User: What chemical problem does this site on bacterial glutaredoxin pose for an antibody Fv?

Target: MKDNYIYCSDTCPFCQRAYQLLEKRGVSFKKRHVKTQNDWDEVAEKTNRNTVPQIFINGTHIGGFDDLVAADQSGKLSKILNG

Starting design: VH: EVQLVQSGAEVKKPGASVKVSCKASGYTITSYSIYWVRQAPGQGLEWIGEIISVIDTTNFNEKFKSRATLTVDTSTSTAYLELSSLRSEDTAVYYCAREGRDDYWGQGTLVTVSS VL: DIQMTQSPSSLSASVGDRVTITCKASQNIDIWLAWFQQKPGKAPKGLIRSQYGLQSGVPSRFSGSGSGTDFTLTISSLQPEDFATYYCQQYSNNTITFGQGTKVEIK

Advisor: The site mixes greasy surface with charge. Phe14, Leu21 and Val69 share helices with Arg17, Lys24 and Asp66, beside a loop bearing Thr11 and Cys12. A binder has to cover the nonpolar parts without stranding the polar ones. All structures and binding changes here are a model's predictions, not measurements. Numbering is sequential along each chain.

User: With the starting design as the template, what does light-chain D30N do?

Advisor: The predicted effect is negative. Asp30 hydrogen-bonds to the target's Thr11, whereas Asn only grazes Ser9 and Thr11. The carboxylate may be the better acceptor here.

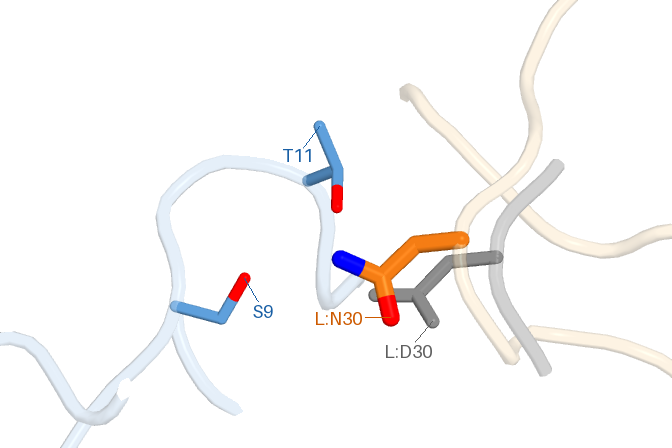
Light-chain D30N near Ser9 and Thr11, with the old side chain gray, the new one orange and target residues blue. Dashes in these pictures mark polar contacts in a single prediction; the text goes by what most predictions agree on, which may be fewer bonds.

User: What about heavy-chain E99W with light-chain W32V?

Advisor: Computed binding goes down. Trp99 keeps contact with the target's Phe14 but cannot replace glutamate's salt bridge to Arg17. Val32 retains only Pro13, giving up tryptophan's packing on Thr11 and Cys12 and its hydrogen bonds to Thr11. Either loss could matter.

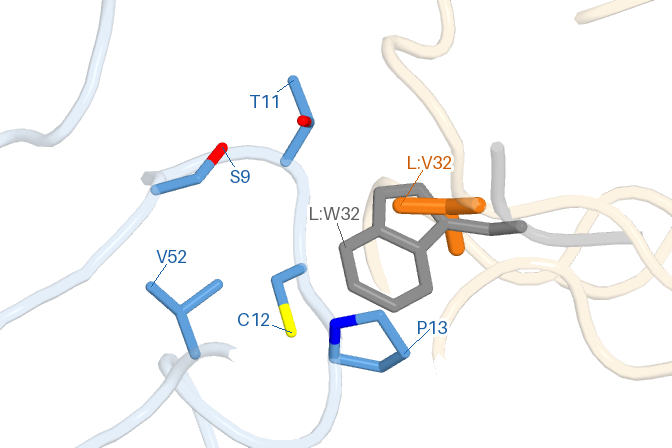
Light-chain W32V beside Thr11, Cys12 and Pro13.

User: And heavy-chain I55V with light-chain D30G?

Advisor: This candidate ranks worse. Ile55 spans the target's Arg17, Gln20 and Leu21, while the shorter valine reaches only Leu21. Glycine also forfeits the Thr11 hydrogen bond.

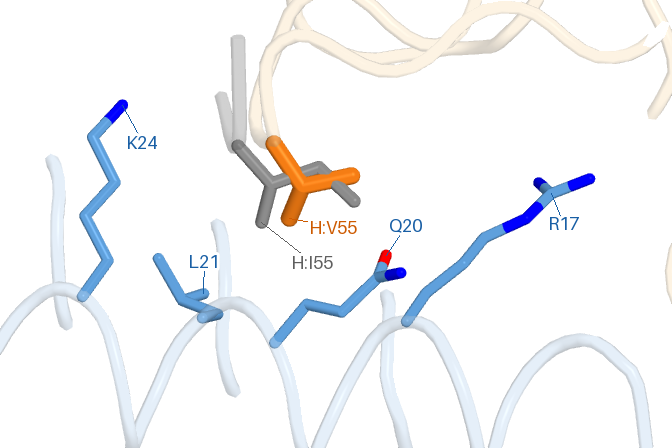
Heavy-chain I55V beside Arg17, Gln20 and Leu21.

User: How do light-chain Q51K and Y91D fare?

Advisor: They rank far worse, and the model cannot place the antibody reliably. In the template, Gln51 rests against the target's Phe14, and Tyr91 brushes Pro13 and Phe14. Two new charges may suit this nonpolar patch poorly.

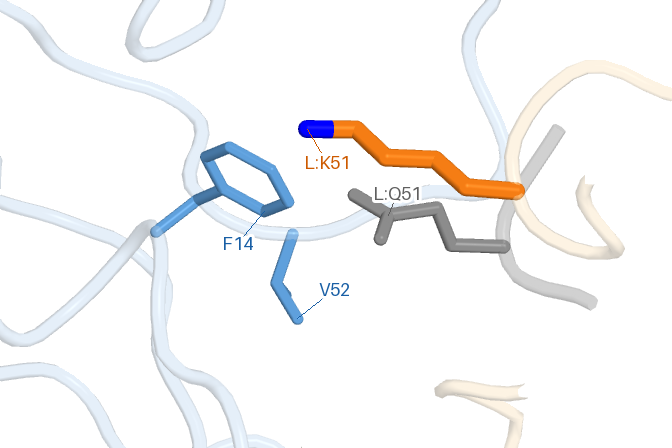
Light-chain Q51K near the target's Phe14 and Val52.

User: What follows from heavy-chain I52D and V54M?

Advisor: Computed binding drops sharply, again without a trustworthy pose. Ile52 lies against the target's Arg17, and Val54 against Leu21 and Val69. Aspartate might seem a natural partner for arginine, but heavy-chain Glu50 and Glu99 already pair with it, so another acid may crowd them.

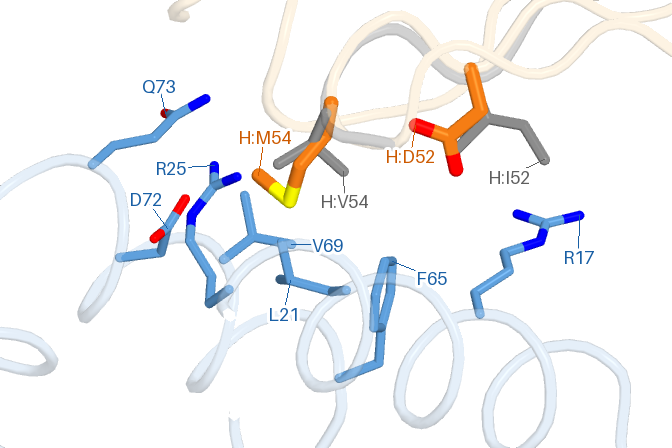
Heavy-chain I52D and V54M, laid onto the earlier pose near Arg17, Leu21 and Val69.

User: And heavy-chain I52T with I55G?

Advisor: The predicted effect is strongly negative, and the binding mode becomes uncertain. Both isoleucines pack against the target's Arg17, so shrinking them probably strips away its nonpolar cover.

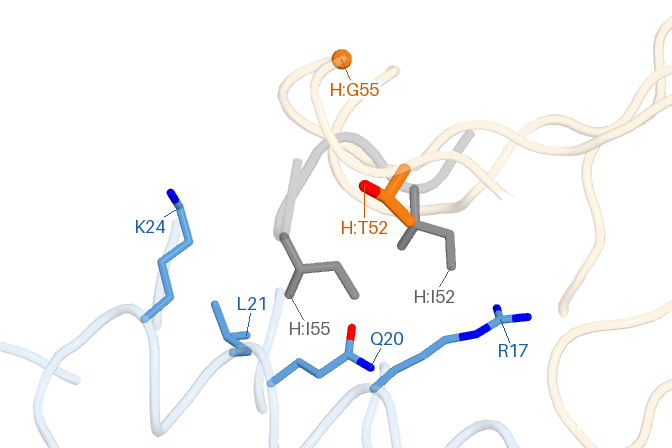
Heavy-chain I52T and I55G, laid onto the earlier pose near Arg17, Gln20 and Leu21.

User: What does light-chain S92V do?

Advisor: It is predicted to be beneficial, and becomes the template. Serine and valine both just skim the target's Thr11, so the contacts do not explain the gain.

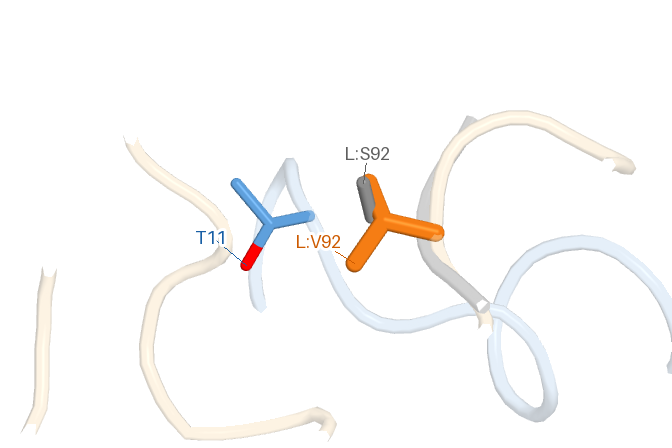
Light-chain S92V beside Thr11.

User: How about heavy-chain V54Y with light-chain D30G?

Advisor: The pair ranks worse. Tyrosine hydrogen-bonds to the target's Arg17 and packs on it, Phe65 and Val69, but leaves Leu21. Glycine again loses the Thr11 bond, so tyrosine's own effect is unclear.

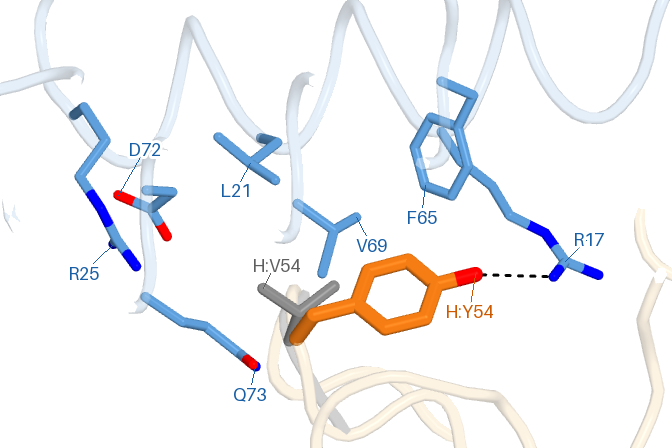
Heavy-chain V54Y among Arg17, Leu21, Phe65 and Val69.

User: What happens with heavy-chain S33A and light-chain I96K?

Advisor: Computed binding goes up, and both changes join the template. Alanine drops serine's hydrogen bond to the target's Arg17, and lysine brings a positive charge near that arginine, where isoleucine had no lasting contact. Both look unfavorable, leaving the improvement unexplained.

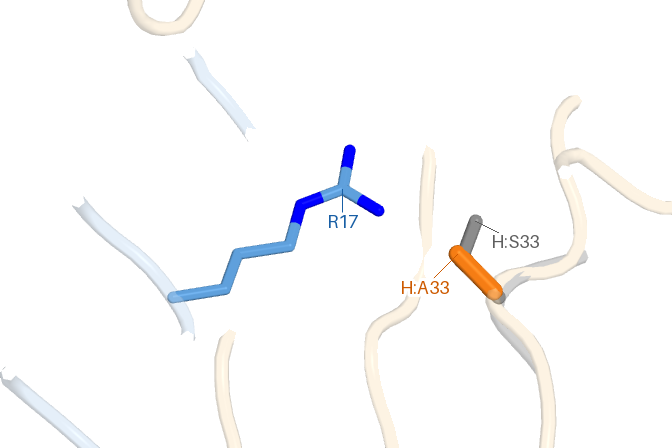
Heavy-chain S33A beside Arg17.

User: And heavy-chain V54K alone?

Advisor: By the model, it is much less likely to bind. Lysine keeps valine's contacts with the target's Leu21 and Val69 and adds Gln73, but heavy-chain Thr30 loses its hydrogen bond to Gln73. Placing a charge against this greasy patch is probably costly.

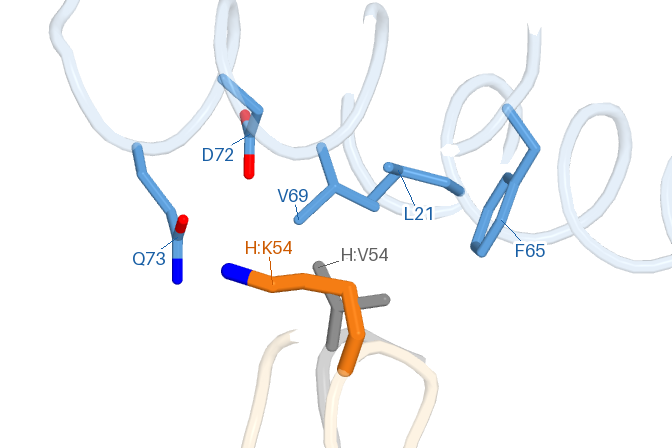
Heavy-chain V54K near Leu21, Val69 and Gln73.

User: What about heavy-chain T28N and Y32K?

Advisor: The predicted effect is positive, so the template takes both. Thr28 and Tyr32 had only glancing contacts. Now Asn28 hydrogen-bonds to the target's Gln73, and Lys32 forms a salt bridge with Asp66. Heavy-chain Ser31 loses its Gln73 bond, while the Val54 backbone gains one to the target's Lys24. Charge pairing plausibly helps, though neither change is isolated.

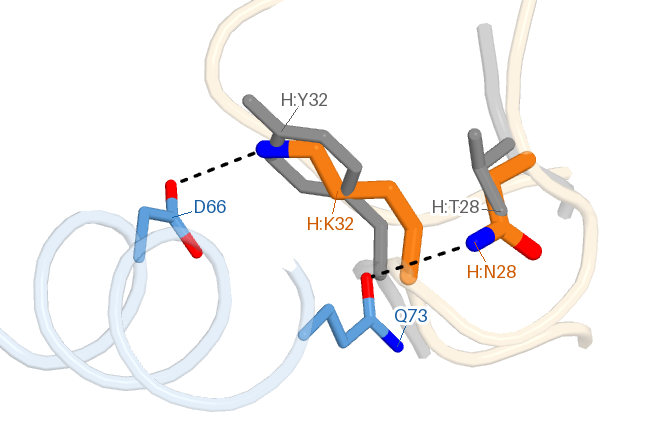
Heavy-chain T28N and Y32K with Gln73 and Asp66.

User: How do light-chain Q51D and N93S compare?

Advisor: They are predicted to be neutral, and the template stays. Aspartate keeps only a faint touch on the target's Phe14, where glutamine packed. Position 93 makes no stable contact either way.

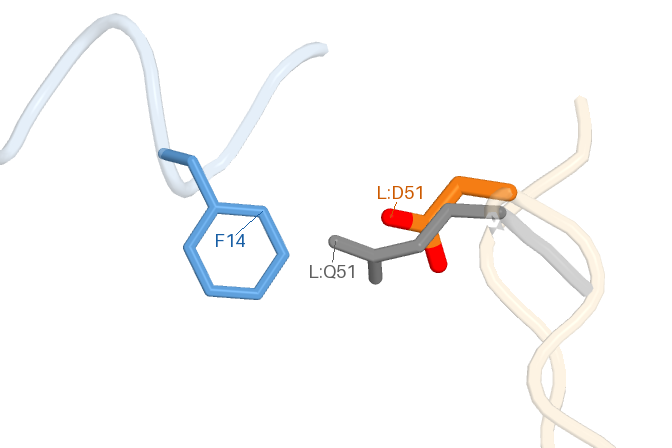
Light-chain Q51D beside Phe14.

User: And light-chain Q51D with T95V?

Advisor: This ranks about level, so it is not adopted. Neither residue at 95 engages the target, and contact with Phe14 thins again, suggesting that Gln51's packing is dispensable.

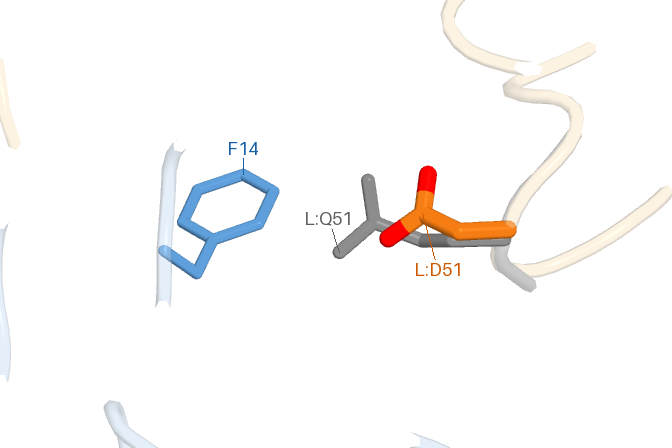
Light-chain Q51D near Phe14.

User: What do heavy-chain S31R and light-chain Y91E do?

Advisor: Together they are predicted to be deleterious. Arginine reaches further than serine, packing on the target's Ala70 and Gln73 and hydrogen-bonding to the latter, but the heavy-chain Asn28 and Val54 hydrogen bonds disappear. Glutamate also gives up Tyr91's packing on Phe14, which may favor an aromatic neighbor.

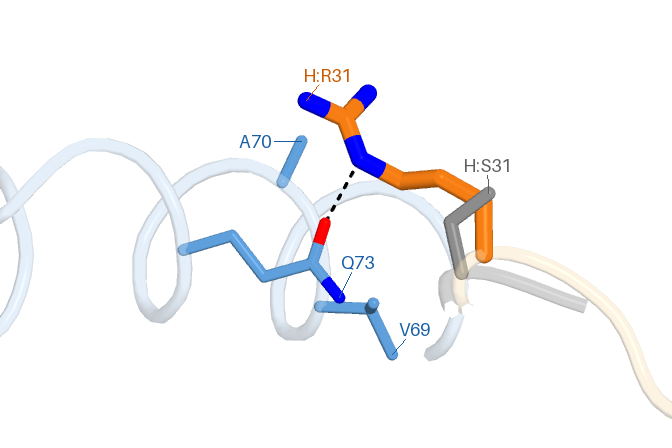
Heavy-chain S31R near Val69, Ala70 and Gln73.

User: How about heavy-chain I52A with I55L?

Advisor: Computed binding falls steeply. Leucine preserves isoleucine's contacts and adds the target's Phe65, but alanine no longer reaches Arg17, and light-chain Tyr91 slips off Phe14. Every candidate replacing Ile52 ranks far worse, which implicates that position, although each carries a second change.

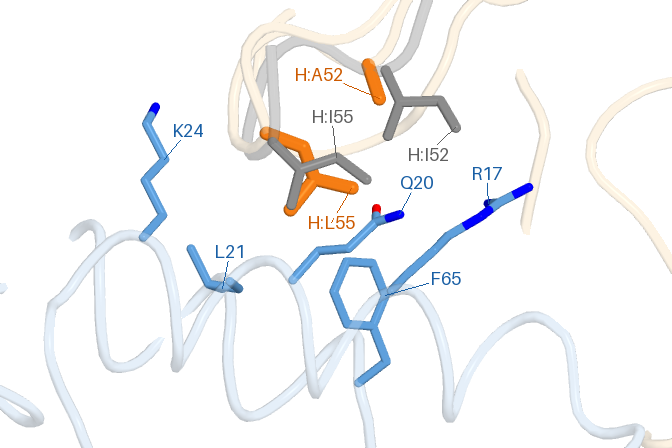
Heavy-chain I52A and I55L near Arg17, Gln20, Leu21 and Phe65.

User: And heavy-chain N28T with light-chain W32N?

Advisor: The candidate ranks worse. Returning to threonine removes a hydrogen bond to the target's Gln73. Asn32 keeps tryptophan's bond to the Thr11 backbone but loses its packing from Thr11 through Phe14, suggesting that the broad ring matters too.

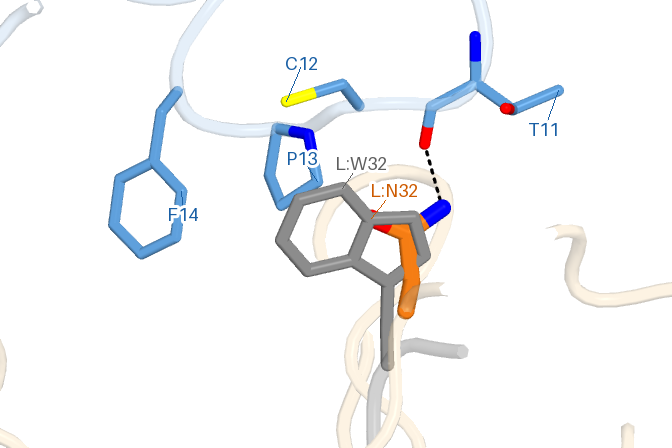
Light-chain W32N beside Thr11, Cys12, Pro13 and Phe14.

User: Which design is best overall?

Advisor: It carries heavy-chain T28N, Y32K and S33A with light-chain S92V and I96K. It ranks far better than the start, with a confidently predicted interface.

Final design: VH: EVQLVQSGAEVKKPGASVKVSCKASGYNITSKAIYWVRQAPGQGLEWIGEIISVIDTTNFNEKFKSRATLTVDTSTSTAYLELSSLRSEDTAVYYCAREGRDDYWGQGTLVTVSS VL: DIQMTQSPSSLSASVGDRVTITCKASQNIDIWLAWFQQKPGKAPKGLIRSQYGLQSGVPSRFSGSGSGTDFTLTISSLQPEDFATYYCQQYVNNTKTFGQGTKVEIK

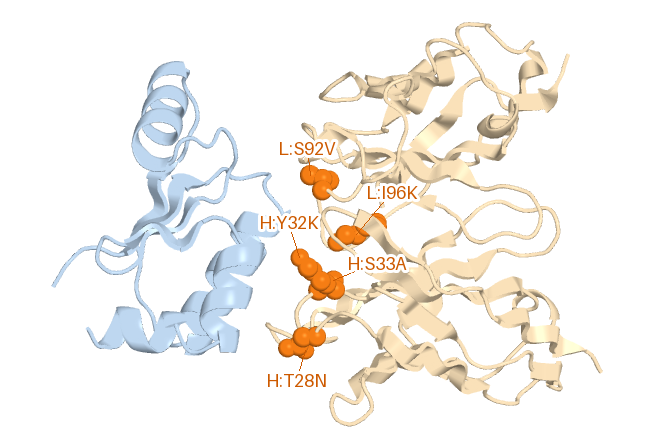
The final complex, with the target pale blue, the binder pale orange and changed side chains as orange spheres.

User: What does this target want from a binder?

Advisor: The predictions favor surrounding the target's Arg17 with both charge and nonpolar cover: heavy-chain Glu50 and Glu99 for salt bridges, Ile52 and Ile55 for packing. Nearby, heavy-chain Val54 suits the greasy patch at Val69. Other polar target residues have matching heavy-chain partners, with Lys32 for Asp66, Asp56 for Lys24, and Asn28 and Thr30 for Gln73.

On the light chain, the model favors an aspartate at 30 for the target's Thr11, and aromatics at 32 and 91 around Pro13 and Phe14. Positions 51, 93 and 95 appear more tolerant.

The predictions argue against lysine at heavy-chain 54. Less directly, since these changes come in pairs, they disfavor shrinking heavy-chain Ile52, Ile55 or light-chain Trp32, and putting an acid at light-chain 91.